Changing a minibinder against a nucleotidyltransferase substrate-binding protein

Our target is a nucleotidyltransferase substrate-binding protein from Aquificota.

Target sequence: MEKFARSFERFKKAYRKFEEVVNNPFLPDIFKDEFLIEITTKRFEYTYEALWKTIKEFLRLRGLECNSPKSCFKEAFKEGLITTEYEEVIFDMIVLRNNLVHVYDEEMAKEIYSKIEQDKFLKAFKTIINKIEEIIQNGV

Starting binder: MPELPPELQEALARFNAIASDPNATRAQQWAFLDRYGGEHLDIDDYDYPMDEDEIARIRAGRDSPEPATEDERFFFLDAFRSMVEDYLR

This is the structural model for those sequences.
């Protein structure tokens, strides 16, 4: 319980900080694109990592094990933590996170940046946070 | 676009110089943050929850003449971005 609670607070904080960067319309007018790309992609990375690690700790409370993003998301779908309407968005997150590992040029980084700032990722993160909070409040 | 006060314009110019320098040192980044970062230097609240080893590593880099690590560079970029956002509110 304590390890899960700590992971979930980290995930919620990571989400809030990522949302701040994506939704502030003045940042592109103040900061060079290259610095915003660096900040935003790293904030996405942190949020994605916090998400699947929180899912891992949540599933452990139910006696389930997973040790990778793909396996943790698969179990989350099976347990109903994430509904099937988000399958495409979760797949897109996995692909984008893997692409960040291999980024070697500015064009690729800019392409990834434009994708990760799309509202669908913020909505997916928030929906999962809300689902977890709902489960906690219902005395699970 | 909001008009930035002269002090913030100066900070942004200095930020751009450090951020654009591939040889920027940990000490240069921390000297900048100490001068302009204000309350956004609260490393205990930065990547919450951070463990004690992570906090110690970041603090230990403050005087280093070596180039900043990728994580230290990220902290530098994001701390100043956060300060500017709070100023604009």
């Amino acid at each position: 319980m304590e390890k899960f609670a700590r992971s979930f607070e980290r995930f919620k904080k990571a989400y809030r900080k990522f949302e701040e960067v994506v939704n502030n319309p003045f940042l592109p007018d103040i900061f060079k694109d290259e610095f915003l790309i660096e900040i935003t992609t790293k904030r996405f990375e942190y949020t994605y990592e916090a998400l699947w690690k929180t899912i891992k700790e949540f599933l452990r409370l139910r006696g389930l094990e997973c040790n990778s993003p793909k396996s943790c998301f698969k179990e989350a779908f099976k347990e109903g933590l994430i509904t099937t309407e988000y399958e495409e968005v979760i797949f897109d997150m996995i692909v984008l996170r893997n692409n960040l590992v291999h980024v070697y040029d500015e064009e690729m980084a800019k392409e990834i940046y434009s994708k990760i700032e799309q509202d669908k990722f913020l909505k997916a993160f928030k929906t999962i946070i809300n689902k977890i909070e709902e489960i906690i409040q219902n005395g699970v | 676009m909001p008009e930035l006060p002269p002090e913030l314009q100066e900070a942004l110019a200095r930020f751009n110089a450090i951020a654009s320098d591939p040889n920027a040192t940990r000490a240069q980044q921390w000297a900048f943050l100490d001068r302009y970062g204000g309350e956004h230097l609260d490393i205990d609240d930065y990547d919450y929850p951070m463990d004690e080893d992570e906090i110690a590593r970041i603090r230990a880099g403050r005087d280093s003449p070596e180039p900043a690590t990728e994580d230290e560079r990220f902290f530098f970029l994001d701390a100043f971005r956060s300060m500017v956002e709070d100023y604009l509110r």

Every structure and outcome here is a computational prediction about the interface, not a measurement.

Round 1 tries F80L in the binder's fourth helix, where F80 rests against target F31. Will the target be bound less tightly after this change?

Prediction: Yes, far less tightly, so F80 stays. The variant cannot be placed reliably on the target, which suggests that leucine is a poor substitute for the aromatic ring beside target F31.

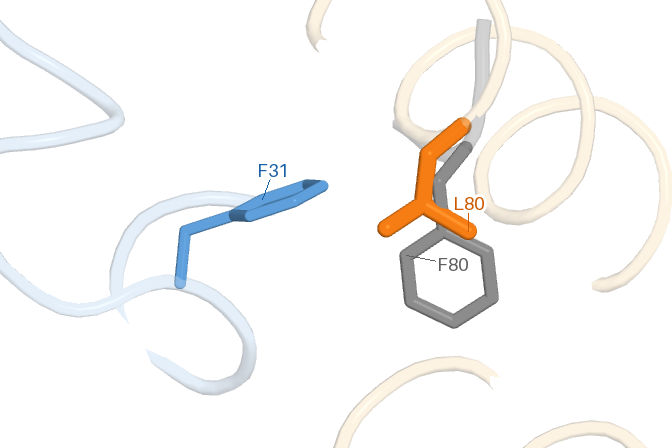
F80L beside target F31, with the old side chain gray, the new one orange and the target blue. Only one of the repeated predictions is pictured each time, with dashes for its possible hydrogen bonds; the text counts only contacts that most of the models share.

Round 2 tries R81Y. Binder R81 forms a salt bridge with target E20, touches target V21, L27, F31 and I39, and lies near the target's like-charged R43. Should R81Y be considered a gain-of-binding variant?

Prediction: No, binding is about the same, and the change is set aside. Tyrosine meets target V21, F31, L36 and I39 and hydrogen-bonds to the target backbone at F35 and L36, perhaps just making up for the contacts lost.

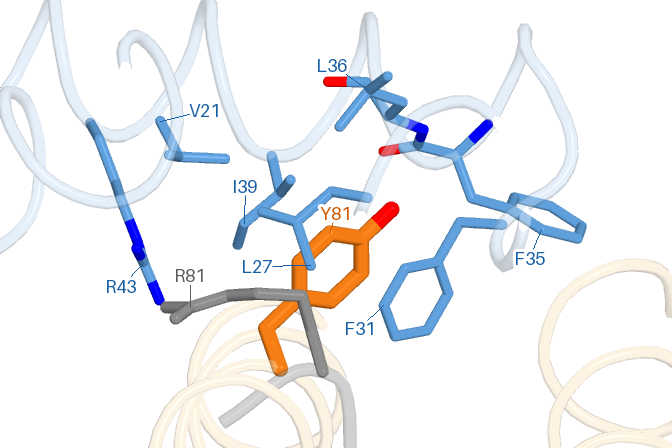
R81Y among target V21, L27, F31, F35, L36, I39 and R43.

Round 3 replaces the same arginine with methionine. Should we expect R81M to leave binding intact, or change it?

Prediction: Change it, for the better, and R81M enters the working design. Methionine lies against target V21, F31, L36 and I39. A neutral, flexible chain probably suits this greasy patch, avoiding repulsion from target R43 without tyrosine's bulk.

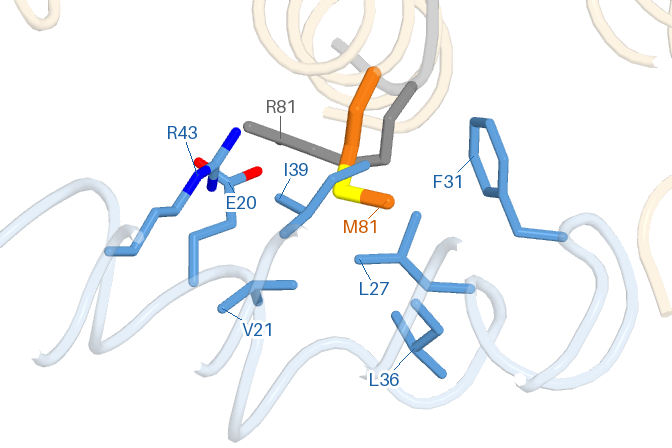
R81M among target E20, V21, L27, F31, L36, I39 and R43.

Round 4 moves to the binder's second helix, where R26 makes no lasting contact with the target. How does R26P change affinity?

Prediction: It probably leaves it unchanged. Proline does not engage the target either, and we keep arginine.

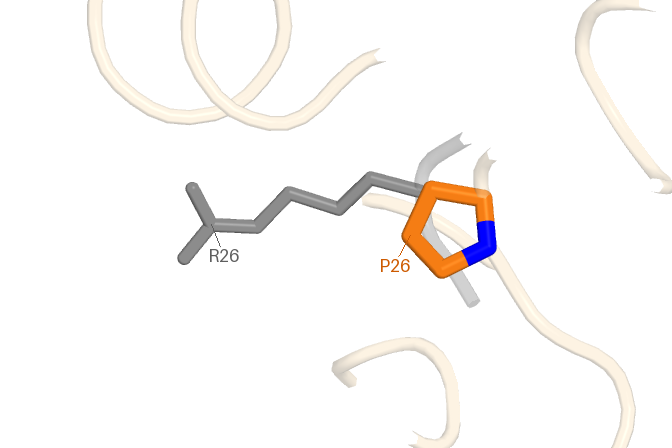
R26P, with no target residue close enough to draw.

Round 5 tries E85I in the fourth helix. Binder E85 touches the target's L27 and like-charged E20, and forms a salt bridge with target R43. Does this variant lose affinity?

Prediction: Yes, affinity is lost, so E85 stays. Isoleucine still touches target E20 and L27, but cannot pair with R43. That attraction may outweigh the nearby repulsion.

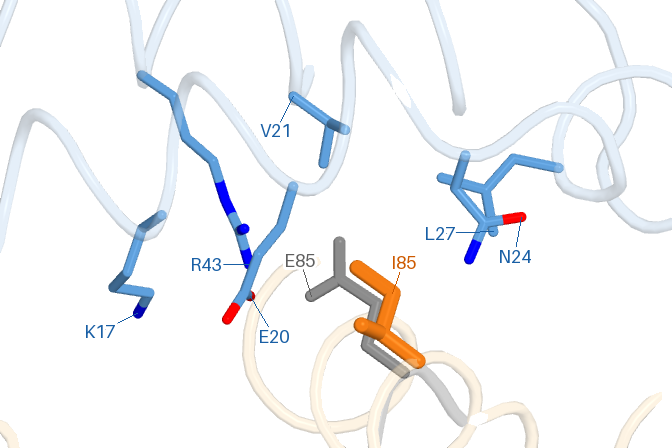
E85I near target K17, E20, V21, N24, L27 and R43.

Round 6 concerns binder P49, a loop residue that leans on target Y46 and hydrogen-bonds through its backbone to target R10. Would ordering P49Y give us a better binder than we have now?

Prediction: No, an equivalent binder, so the working design stands. Tyrosine touches target K17 and Y46, but the backbone bond disappears, as does binder D47's salt bridge to target K13. Gains and losses plausibly cancel.

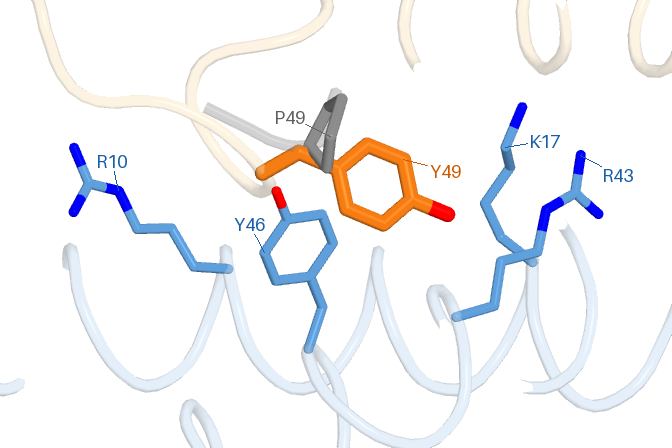
P49Y near target R10, K17, R43 and Y46.

Round 7 turns to the binder's first helix, where A19 sits against target F35. Will the target be bound less tightly after A19P?

Prediction: Yes, far less tightly, and we keep alanine. The contact with target F35 goes, and binder L77 loses its hold on target E38 and I39. Proline cannot donate a backbone hydrogen bond, so it may distort the helix and disturb neighbouring packing.

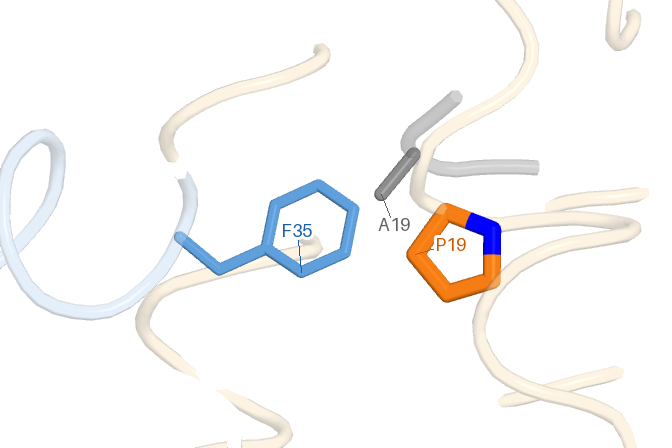
A19P beside target F35.

Round 8 returns to binder E85, which lies against target E20 and L27 and pairs with target R43. Should E85N be considered a gain-of-binding variant?

Prediction: No, it loses binding and is dropped. Asparagine hydrogen-bonds to target E20 and N24 but, like isoleucine, gives up the salt bridge. Together, these variants suggest that the negative charge matters.

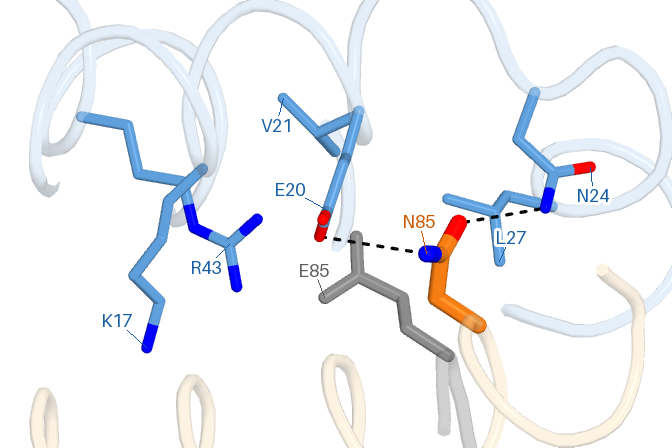
E85N near target K17, E20, V21, N24, L27 and R43.

Round 9 combines A17R/P49Y/M50Y. Binder A17, in the first helix, has no steady partner on the target. In the binder's loop, the backbones of P49 and M50 hydrogen-bond to target R10, and P49 touches target Y46. Should we expect this combination to leave binding intact, or change it?

Prediction: Change it, for the better, and all three changes are carried forward. Binder R17 makes no lasting contact, Y49 rests on target Y46, and binder Y50 only grazes that ring. P49Y alone is predicted to be neutral, so the gain seems to need at least one companion change, but the contacts do not reveal which or why.

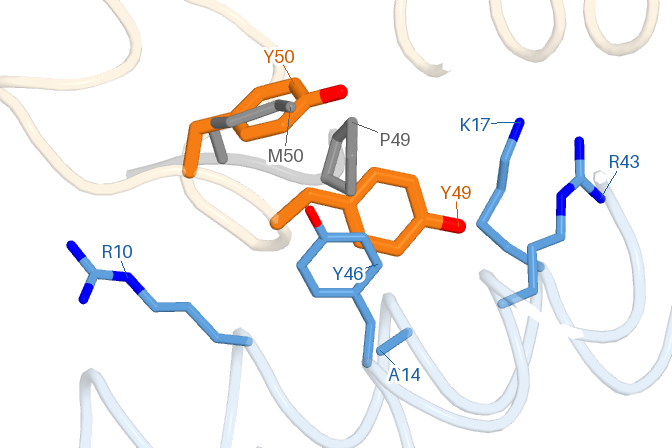
P49Y/M50Y near target R10, A14, K17, R43 and Y46.

Round 10 combines R57A/D63N/E85I. Binder R57, in the third helix, and D63, in a loop, do not engage the target, while E85 touches target E20 and L27 and pairs with R43. How does this set change affinity?

Prediction: It probably lowers it, and none of it is kept. Binder A57 and N63 find no partners, and I85 retains the packing without the salt bridge. E85I is the likely cause, given its earlier result alone.

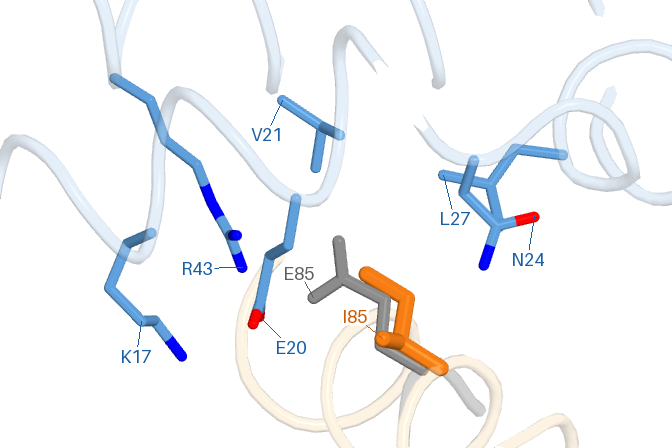
E85I near target K17, E20, V21, N24, L27 and R43.

Round 11 tries R26P on the updated working design, where binder R26 still lacks a steady target contact. Does this variant lose affinity?

Prediction: No, affinity is preserved. Proline again adds no contact and is not adopted.

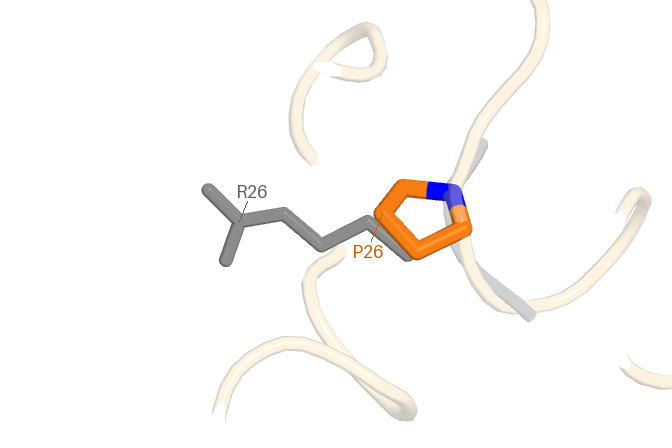
R26P, with no target residue within drawing range.

Round 12 looks at binder R14, a first-helix residue with no regular target partner. Would ordering R14I give us a better binder?

Prediction: No, an equivalent one, so R14 remains. Isoleucine finds no partner either, and presumably has no target surface to bury itself against.

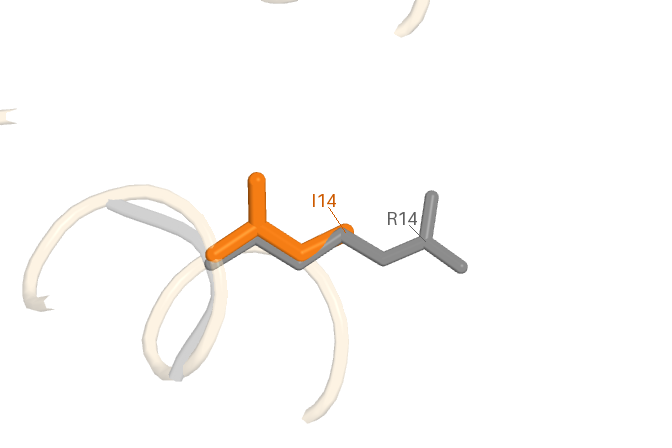
R14I, with no target residue near enough to show.

Round 13 takes D63N alone, at a binder loop position without a stable target contact. Will the target be bound less tightly?

Prediction: No, about equally tightly, and D63 stays. Asparagine adds no contact, and its neutral result fits the suspicion that E85I drives the loss in round 10.

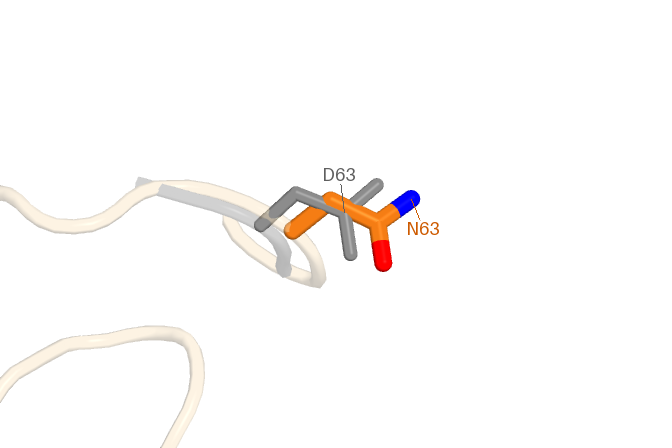
D63N, with no target residue close enough to appear.

Round 14 tries L88Q at the end of the binder's fourth helix, where leucine nestles against target F26 and I30. Should this be considered a gain-of-binding variant?

Prediction: No, it loses binding, so we keep leucine. Glutamine only brushes target N24, F26 and I30. Its polar amide is probably a poor match for the hydrophobic surface that leucine covers.

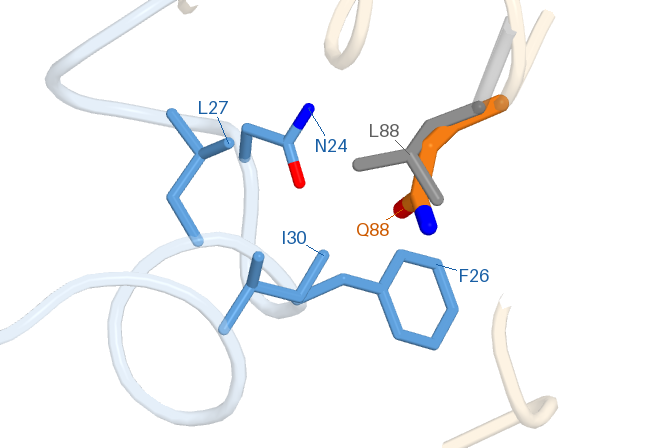
L88Q near target N24, F26, L27 and I30.

Round 15 tries L41G in a binder loop, where the leucine has no lasting contact with the target. Should we expect binding to stay intact, or change?

Prediction: It changes for the better, and L41G joins the working design. Glycine makes no contact either, while binder L12 loses touch with target F31 and binder N16 with target K32. These contacts do not explain the gain, although extra backbone freedom in the loop is one possibility.

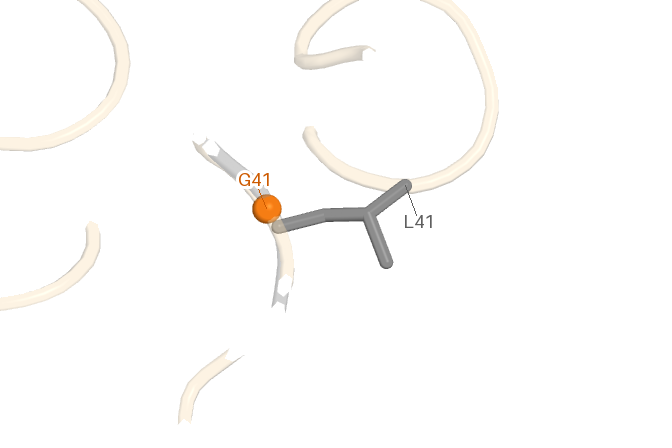
L41G, with no target residue near enough to draw.

Round 16 revisits binder M81, now resting against target V21, L27, F31 and I39. How does M81A change affinity?

Prediction: It probably leaves it unchanged, and methionine stays. Alanine still touches target F31 and I39. The earlier benefit of R81M may therefore owe more to removing arginine without adding a bulky ring than to methionine's reach.

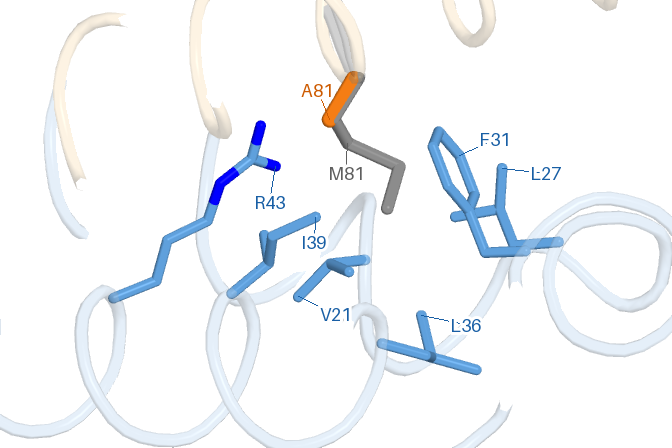
M81A among target V21, L27, F31, L36, I39 and R43.

The best design overall carries A17R/L41G/P49Y/M50Y/R81M. Its interface is modelled with confidence, and it is predicted to bind far better than the starting design.

Final sequence: MPELPPELQEALARFNRIASDPNATRAQQWAFLDRYGGEHGDIDDYDYYYDEDEIARIRAGRDSPEPATEDERFFFLDAFMSMVEDYLR

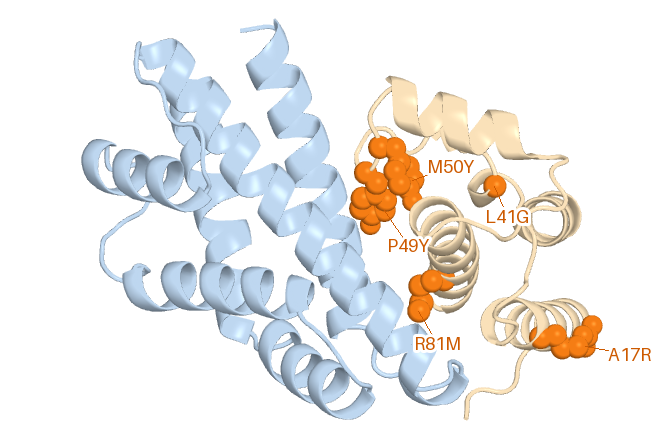
The final complex, with the target pale blue, the binder pale orange and the side chains that differ from the start as orange spheres.

So what does this target want from a binder? The predictions favor a hydrophobic face built mainly on the binder's fourth helix: an aromatic F80 against target F31, a nonpolar L88 against target F26 and I30, and an uncharged residue of modest size at binder position 81, such as methionine or alanine. Beside that face, they favor an acidic E85 paired with target R43, and in the first helix a small A19 against target F35. Binder F15, F74, L77 and V84 add packing, and binder R73 and D78 pair with target E38 and R43, though no round tests these positions.

The predictions also favor glycine at binder position 41 and A17R/P49Y/M50Y as a set, for reasons the contacts leave open. They argue against leucine at binder position 80, proline at 19, arginine at 81, glutamine at 88 and removal of the charge at 85.